Antibody Fv mutations against a peptidase M15A domain protein

The target is Peptidase M15A C-terminal domain-containing protein: MNNISQHITYREAIKSNTALRLNIDNSPSEYDMSNMRTLANKVFEPLRQWVGGPIKINSMFRCKELNSAIGGSSRSQHCEGRAMDIDDVFGHKTNAEMFNYIRENLDFDQMIWEFGDDKNPDWVHVSYKNERDNRNKCLKAYKRDGKTHYMQI

The starting Fv, with each chain numbered sequentially: VH: QVQLVQSGAEVKKPGASVKVSCKASGYTFTKYYISWVRQAPGQGLEWMGWIRPLSGRTSYNQKLQGRVTMTTDTSTSTAYMELRSLRSDDTAVYYCARKKRPRSPIFDYWGQGTLVTVSS VL: DIVMTQSPDSLAVSLGERATINCKSSQSLILIFFFLNYLTWYQQKPGQPPKLLIYWASKRASGVPDRFSGSGSGTDFTLTISSLQAEDVAVYYCQSRLSDVITFGQGTKLEIK

Predicted complex (target, then binder):
């Protein structure tokens, strides 16, 4: 198995219902695979250990065609395997708890509190570059007049 | 046993520059940000900025922008703060402090302070 | 930027009595930081650097006696010393941040009555 990490399979990392529906080949390069393994080992696996159970991965790798089809930014870190979207679907910890754990305990490039309300985001987006270039930057995404806005938190 | 040891007191004339050092020990220097905070005599604490030793990335208090430069030397685990174009109201004790986490506003260890006196 | 305002500017309290220091932020910390009240208290004894006392509004730093407690949420925060000791004579500062900018309250001087 060409798994990303102990708890992230290759299939899980590239899975997209949109890619299936639109016949998009969502295959990562060796460069993308290396970035995903770094993100997984530096952020996901320490988080998973603290959570004590499975964490849903809504999205990890997105090739440029897939990213465009879902309206993602042309500069999305998902397109290099540097970002993942995680969700508390399995209920071991909330998205807010995971966000706060990463913010207080782990190194990362950018992390986004994605929508939701003031108590819990709808999901958590987190990226990793490398020890030197990581910004440890936190944002909240919210809607105003139908448009997505960000504020630094 | 975390320690931040700063350089000694300095007396400067207006218009000069000062460079204060802060040597860290007892932890992995590159894993924590260093912030600089000053305190004028009889006054409160004023944040000057922070630096990330690993990357050299900085953020400065806007009121001091253009006059302050923060650097590090990771081989000696030492942070530096240079304040240029000194004025008499820059007379203060200058502290370095370790940030507990990048986004948490928590300074868990402080240096002993360095008195900088700017006199005509 | 966020403004941190402390009250009173100074107070004198008898040994063994309760001391209360207030801090008010110009913006709600719950609305900015979601769950964590990033409100920190420092103690600065005469001639010494500041020392971390309380973080996240209510969590005592390691080695801080349990007579020190923090409370509050949103905009209004309180530091309480339940039974004042002689060694508690100090200036106390609250602190928070907005974006990268760190802001301290003006300080509250605590003296023995």
């Amino acid at each position: 198995m060409n798994n990303i990490s102990q708890h992230i399979t290759y299939r899980e990392a590239i899975k997209s219902n949109t890619a299936l529906r639109l016949n998009i080949d969502n295959s990562p390069s060796e460069y993308d695979m290396s970035n995903m393994r770094t993100l997984a080992n530096k952020v996901f696996e320490p988080l998973r250990q603290w959570v004590g159970g499975p964490i849903k991965i809504n999205s990890m790798f997105r090739c440029k065609e897939l990213n465009s089809a879902i309206g993602g930014s042309s500069r999305s870190q998902h397109c290099e395997g540097r970002a993942m979207d995680i969700d508390d679907v399995f209920g071991h910890k909330t998205n807010a708890e995971m966000f706060n754990y990463i913010r207080e305990n782990l190194d990362f490039d950018q992390m986004i509190w994605e929508f939701g309300d003031d108590k819990n985001p709808d999901w958590v987006h987190v990226s990793y570059k490398n020890e030197r270039d990581n910004r440890n930057k936190c944002l909240k995404a919210y809607k105003r007049d139908g448009k997505t806005h960000y504020m630094q938190i | 046993q975390v320690q931040l040891v700063q350089s000694g007191a300095e007396v400067k004339k207006p218009g000069a520059s000062v460079k204060v050092s802060c040597k860290a020990s007892g932890y992995t220097f590159t894993k924590y940000y260093i912030s600089w905070v000053r305190q004028a005599p009889g006054q409160g604490l004023e944040w000057m900025g922070w630096i990330r030793p690993l990357s050299g990335r900085t953020s400065y208090n806007q009121k001091l922008q253009g006059r302050v430069t923060m650097t590090t030397d990771t081989s000696t685990s030492t942070a530096y703060m240079e304040l240029r174009s000194l004025r008499s109201d820059d007379t203060a004790v200058y502290y370095c402090a370790r940030k507990k986490r990048p986004r948490s506003p928590i300074f868990d260890y402080w240096g002993q302070g360095t008195l900088v006196t700017v006199s005509s | 930027d966020i403004v941190m305002t402390q009250s009173p500017d100074s107070l004198a309290v008898s040994l063994g009595e309760r001391a209360t220091i207030n801090c008010k932020s110009s913006q709600s910390l719950i609305l900015i930081f979601f769950f964590l009240n990033y409100l920190t208290w420092y103690q600065q004894k005469p001639g010494q650097p500041p020392k971390l006392l309380i973080y996240w509004a209510s969590k005592r730093a390691s080695g801080v006696p349990d007579r020190f407690s923090g409370s509050g949420s949103g905009t209004d925060f309180t530091l309480t010393i339940s039974s004042l000791q002689a060694e508690d004579v100090a200036v106390y500062y609250c602190q928070s941040r907005l974006s990268d900018v760190i802001t301290f309250g003006q300080g509250t001087k605590l003296e023995i009555k």

All structures and outcomes here are computed predictions, and none has been checked by experiment.

Problem: VH R101 in CDR-H3 hydrogen-bonds to the target backbone at E104 and L106 and rests against E104 and N105. What does VH R101K do?

Solution: It is predicted to be strongly damaging, and the starting design remains the current lead. No reliable binding pose emerges. Lysine keeps the charge, so arginine's reach and branched hydrogen-bonding group probably matter.

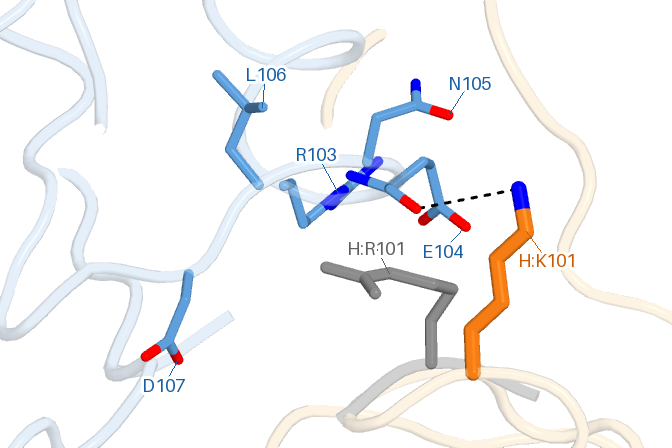
VH R101K near target E104, N105 and L106, with the old side chain gray, the new one orange and target residues blue. Each close-up shows one of several predicted models, with close polar atoms joined by dashes; the text follows the consensus of the predictions, so the two can differ.

Problem: VL F33 in CDR-L1 grazes target R103, and VL D100 in CDR-L3 grazes target Q152. How does VL F33Q/D100Y fare?

Solution: The pair is computed to be highly unfavorable and is dropped. The Fv's placement becomes uncertain, which such faint original contacts do not explain.

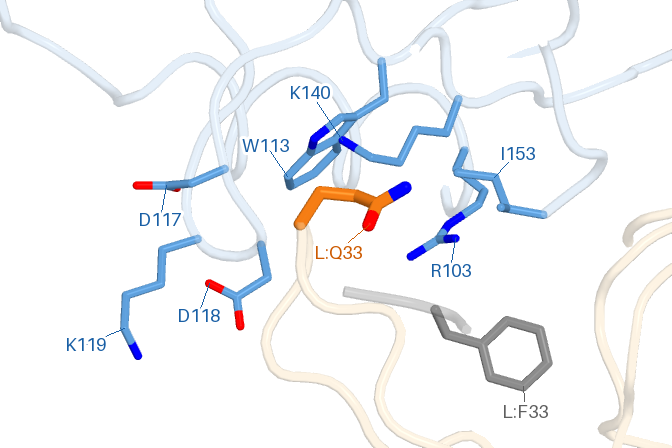
VL F33Q overlaid on the earlier pose, near target R103, W113 and I153.

Problem: VL S99 in CDR-L3 hydrogen-bonds to target Q152, while VL F33 brushes target R103. What follows from VL F33Y/S99D?

Solution: This variant is predicted to destabilize the complex and is set aside. Its pose is unresolved. Aspartate may suit the glutamine contact less well, but either mutation could be responsible.

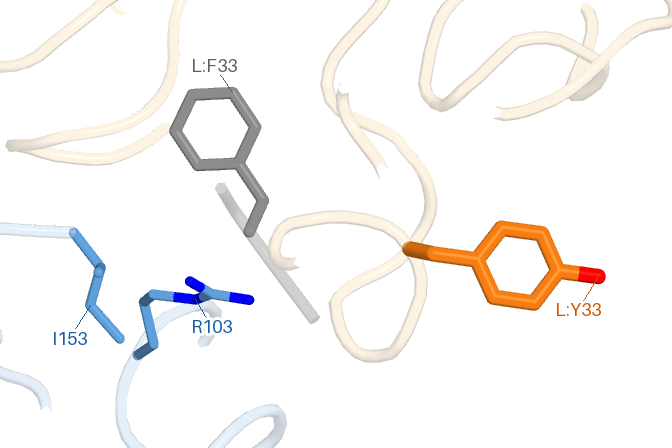
VL F33Y overlaid on the earlier pose, beside target R103 and I153.

Problem: VH S55 in CDR-H2 lightly touches target R132, and VH S104 in CDR-H3 hydrogen-bonds to target E104. What about VH S55N/S104R?

Solution: Severe destabilization is predicted, so neither mutation is kept. No dependable pose is found. Arginine may be too bulky despite complementing the glutamate's charge, though its effect is not isolated.

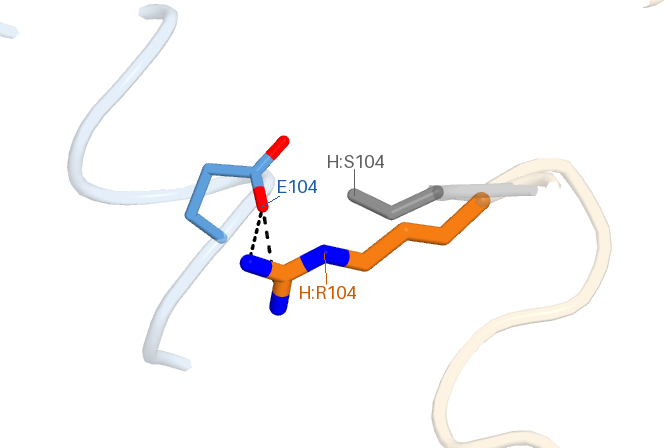
VH S104R beside target E104.

Problem: VL Y38 in CDR-L1 hydrogen-bonds to target R103 and E104 and leans on that arginine. What is the effect of VL Y38S?

Solution: It is predicted to be very damaging, and tyrosine stays. The binding geometry becomes unclear. Serine retains a hydroxyl but probably cannot reach the same partners.

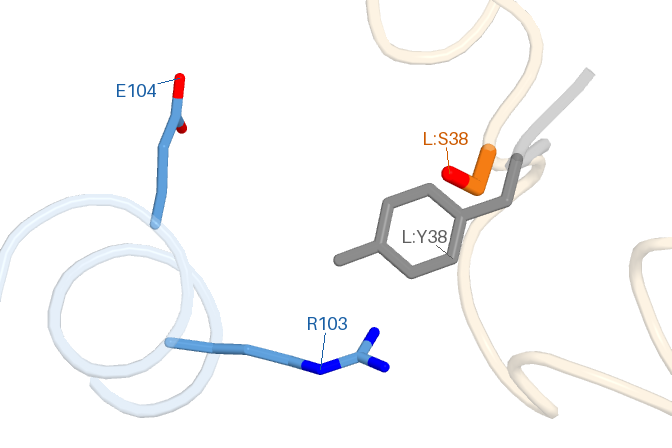
VL Y38S with target R103 and E104.

Problem: In CDR-L1, VL F34 lies against target W113 and I153, and VL F35 against target K119. How does VL F34M/F35Q compare?

Solution: It is predicted to be advantageous and becomes the current lead. VL M34 keeps the old partners and adds target D118 and K140. VL Q35 still touches target K119 and hydrogen-bonds to the D118 backbone. Elsewhere, VH R52 and R101 gain bonds to the backbone of target R132 and R103, respectively, while VH R52 loses its salt bridge to target D107. Target R103 also loses its packing with VL Y38 and its proximity to the like-charged VL R97. Flexible side chains may fit this partly polar patch better than rings, although neither mutation can be credited alone.

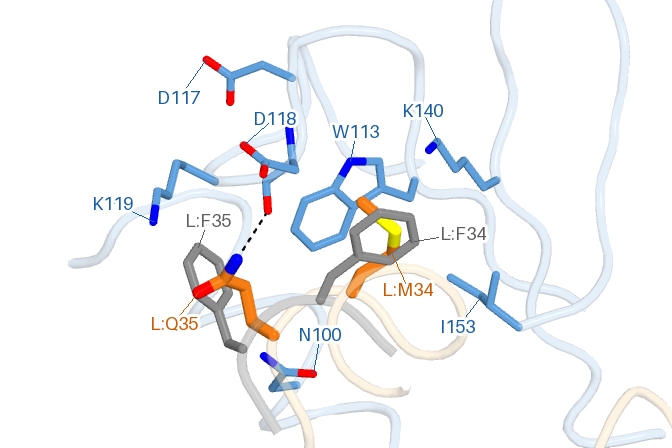
VL F34M/F35Q among target W113, D118, K119, K140 and I153.

Problem: In the current lead, VH S104 makes no consistent target contact. What does VH S104N do?

Solution: The mutation is computed to be strongly unfavorable and is discarded. The Fv has no trustworthy placement. Together with the arginine variant, this suggests the position needs a small side chain.

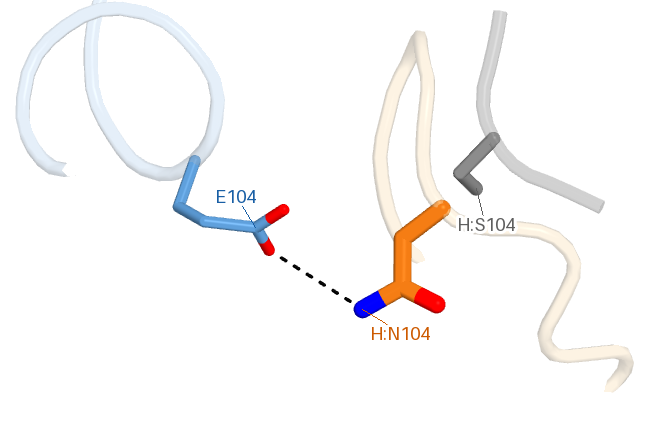
VH S104N near target E104.

Problem: VL L36 in CDR-L1 sits against target E104. How does VL L36R fare?

Solution: It is predicted to destabilize the complex greatly, so leucine remains. No clear pose results. Compact nonpolar packing seems more useful here than an opposite charge.

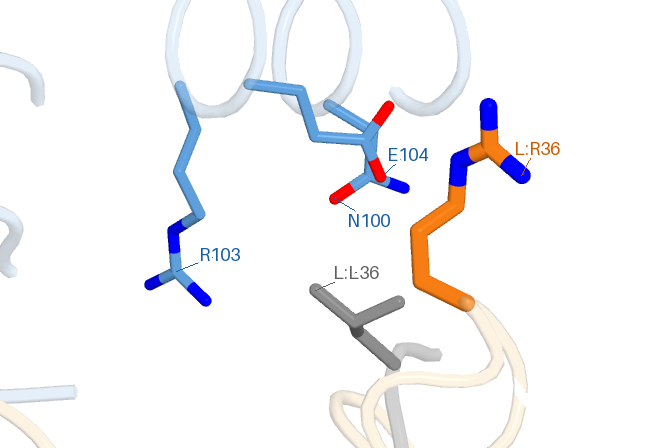
VL L36R with target N100, R103 and E104.

Problem: VH R101 now bonds to the target backbone at R103, E104 and L106, while VL I32 in CDR-L1 skims target I153. What happens with VH R101Y/VL I32L?

Solution: The combination is predicted to be highly damaging and is not retained. Its pose is uncertain. Losing arginine's backbone bonds is the likelier cause, given the lysine result.

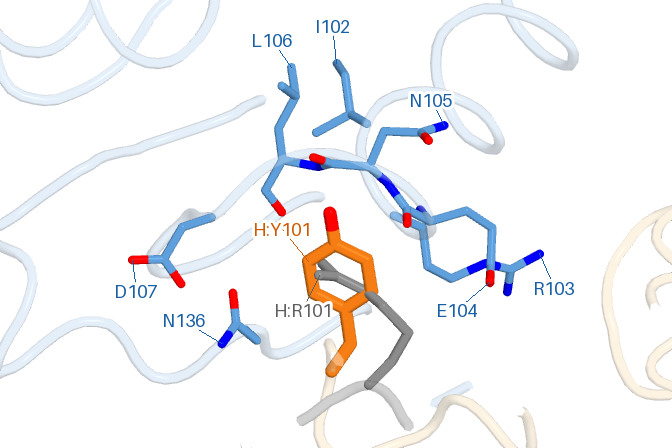
VH R101Y near target R103, E104, N105 and L106.

Problem: VH P102 in CDR-H3 rests on target N136. What does VH P102V change?

Solution: It is computed to be unfavorable, and proline stays. Valine keeps the contact, and VL Y38 regains its hold on target R103. However, VH R101 and R103 lose bonds to the backbone of target R103 and R135, respectively, and VL M34 leaves target D118. Proline's rigidity probably positions its neighbors.

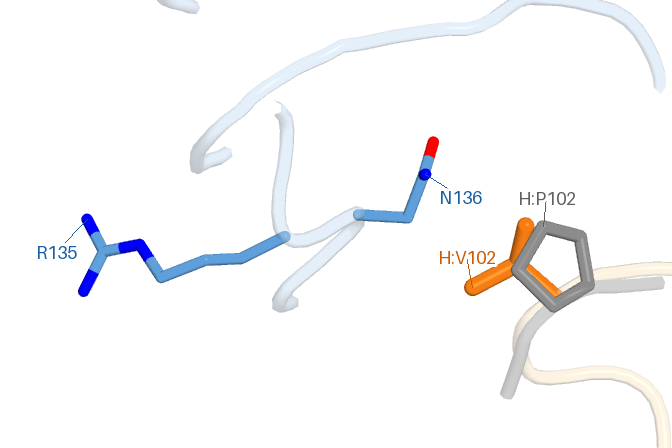
VH P102V beside target R135 and N136.

Problem: VH S55 grazes target R132, and VH R101 bonds to the target backbone around E104. What comes of VH S55W/R101L?

Solution: A large loss of stability is predicted, leaving the current lead unchanged. No convincing pose appears. Leucine's side chain cannot donate hydrogen bonds, a plausible cause, though tryptophan's bulk may contribute.

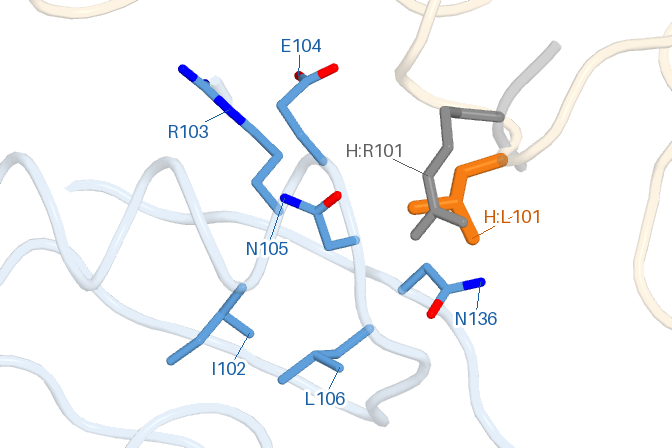
VH R101L among target R103, E104, N105 and L106.

Problem: VH R52 in CDR-H2 hydrogen-bonds to the target backbone at E131, R132 and N134, and VL R97 in CDR-L3 just reaches target I153. How does VH R52N/VL R97P compare?

Solution: It is computed to be very unfavorable and is dropped. The complex cannot be modelled reliably. Asparagine may be too short to span the target loop, or proline may distort CDR-L3.

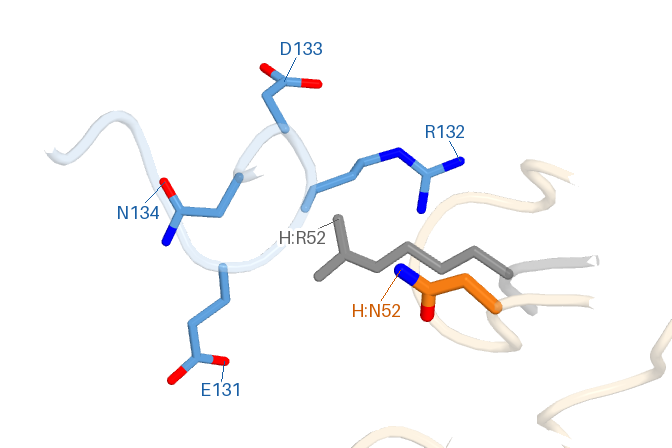
VH R52N near target E131, R132, D133 and N134.

Problem: VL Y38 now touches and hydrogen-bonds to target E104. What about VL Y38R?

Solution: This is predicted to be severely damaging, so tyrosine is retained. The pose is again uncertain. Since serine also fares badly, the site probably favors a hydroxyl held out on a ring.

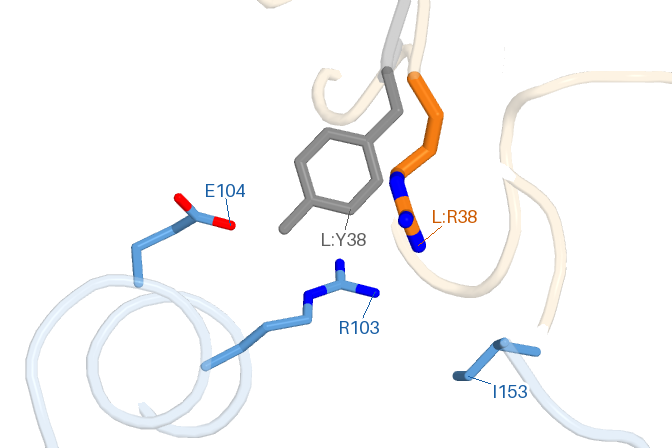
VL Y38R overlaid on the earlier pose, with target R103, E104 and I153.

Problem: VH R52 spans the target backbone at E131, R132 and N134. What does VH R52W do?

Solution: It is predicted to destabilize the complex and is not kept. Tryptophan retains only the bond to target R132. VH K31 gains a salt bridge to target E131, VH R57 a bond to the target N134 backbone, and VH R103 contact with target K137. Packing is lost between VH R101 and target E104, and between VL M34 and target D118. The gains apparently cannot replace arginine's reach across the loop.

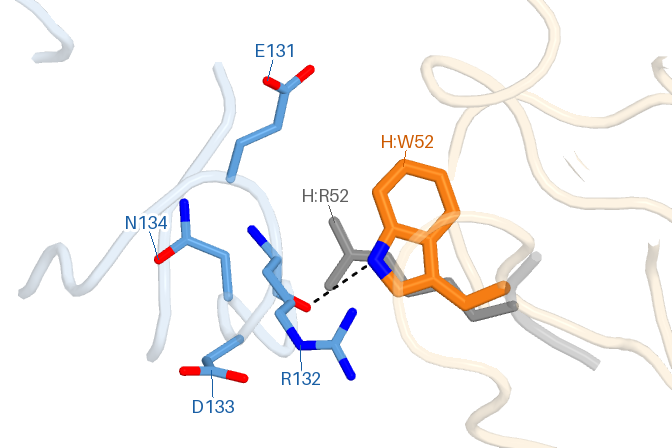
VH R52W beside target E131, R132, D133 and N134.

Problem: VL L36 still lies against target E104. What is the effect of VL L36K?

Solution: Lysine is computed to be strongly unfavorable, and leucine stays. As with arginine, no reliable pose forms, suggesting that long, positive side chains do not suit this position.

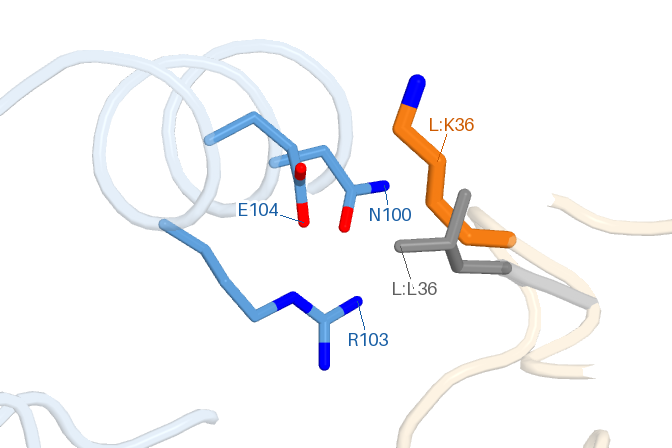
VL L36K overlaid on the earlier pose, near target N100, R103 and E104.

Problem: VH R103 in CDR-H3 hydrogen-bonds to the backbone of target R135. How does VH R103N fare?

Solution: It is predicted to stabilize the complex greatly and becomes the current lead. Asparagine nestles against target R103 and bonds to the target N136 backbone. VH R57 gains contact with target R135 and a bond to the target N134 backbone, and VH S104 again bonds to target E104. A shorter, neutral residue probably eases crowding and repulsion near the target's arginines.

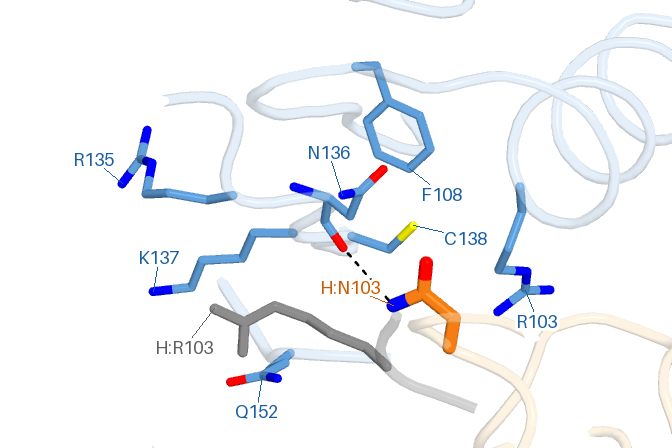
VH R103N among target R103, F108, R135 and N136.

Problem: VL F33 now rests on target I153 and bonds through its own backbone to target R103. What follows from VL F33E?

Solution: It is predicted to be highly damaging, so phenylalanine stays. Glutamate only brushes target R103. VL L36 gains contact with target E104, but VH R52 loses its bond to the target R132 backbone. The negative charge seemingly cannot compensate for lost hydrophobic packing.

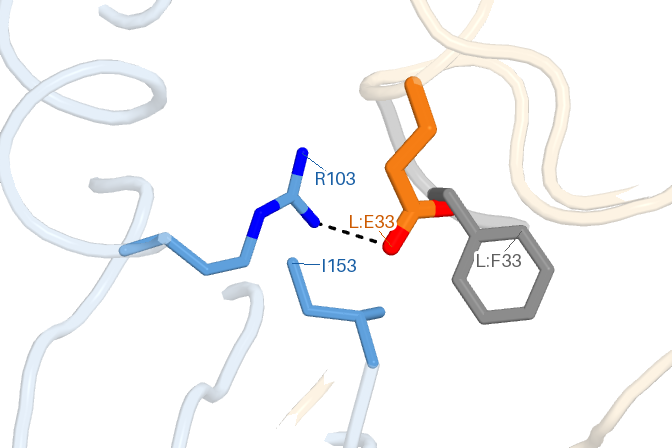
VL F33E with target R103 and I153.

The best design overall carries VH R103N and VL F34M/F35Q and is computed to be far more favorable than the start: VH: QVQLVQSGAEVKKPGASVKVSCKASGYTFTKYYISWVRQAPGQGLEWMGWIRPLSGRTSYNQKLQGRVTMTTDTSTSTAYMELRSLRSDDTAVYYCARKKRPNSPIFDYWGQGTLVTVSS VL: DIVMTQSPDSLAVSLGERATINCKSSQSLILIFMQLNYLTWYQQKPGQPPKLLIYWASKRASGVPDRFSGSGSGTDFTLTISSLQAEDVAVYYCQSRLSDVITFGQGTKLEIK

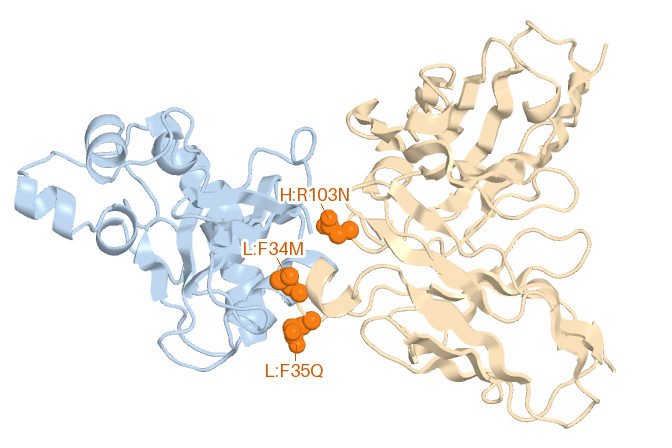
The final complex, with the target pale blue, the binder pale orange and side chains that differ from the start as orange spheres.

The predictions favor arginines that hydrogen-bond to the target's backbone: VH R52 at target E131, R132 and N134, and VH R101 at target R103, E104 and L106. The following CDR-H3 positions do best with rigid VH P102, neutral VH N103 and small VH S104. In CDR-L1, they favor aromatic VL F33 on target I153, nonpolar VL L36 near target N100, and the ring and hydroxyl of VL Y38 at target R103 and E104. Flexible VL M34 and polar VL Q35 together suit the patch around target W113, D118 and K119.

The predictions argue against replacing VH R52 or R101, enlarging VH S104, or placing charge at VH 103 or VL 33. They also disfavor adding positive residues merely because target E104 is nearby, since every variant that does so at VL 36, VL 38 or VH 104 is predicted to be strongly damaging.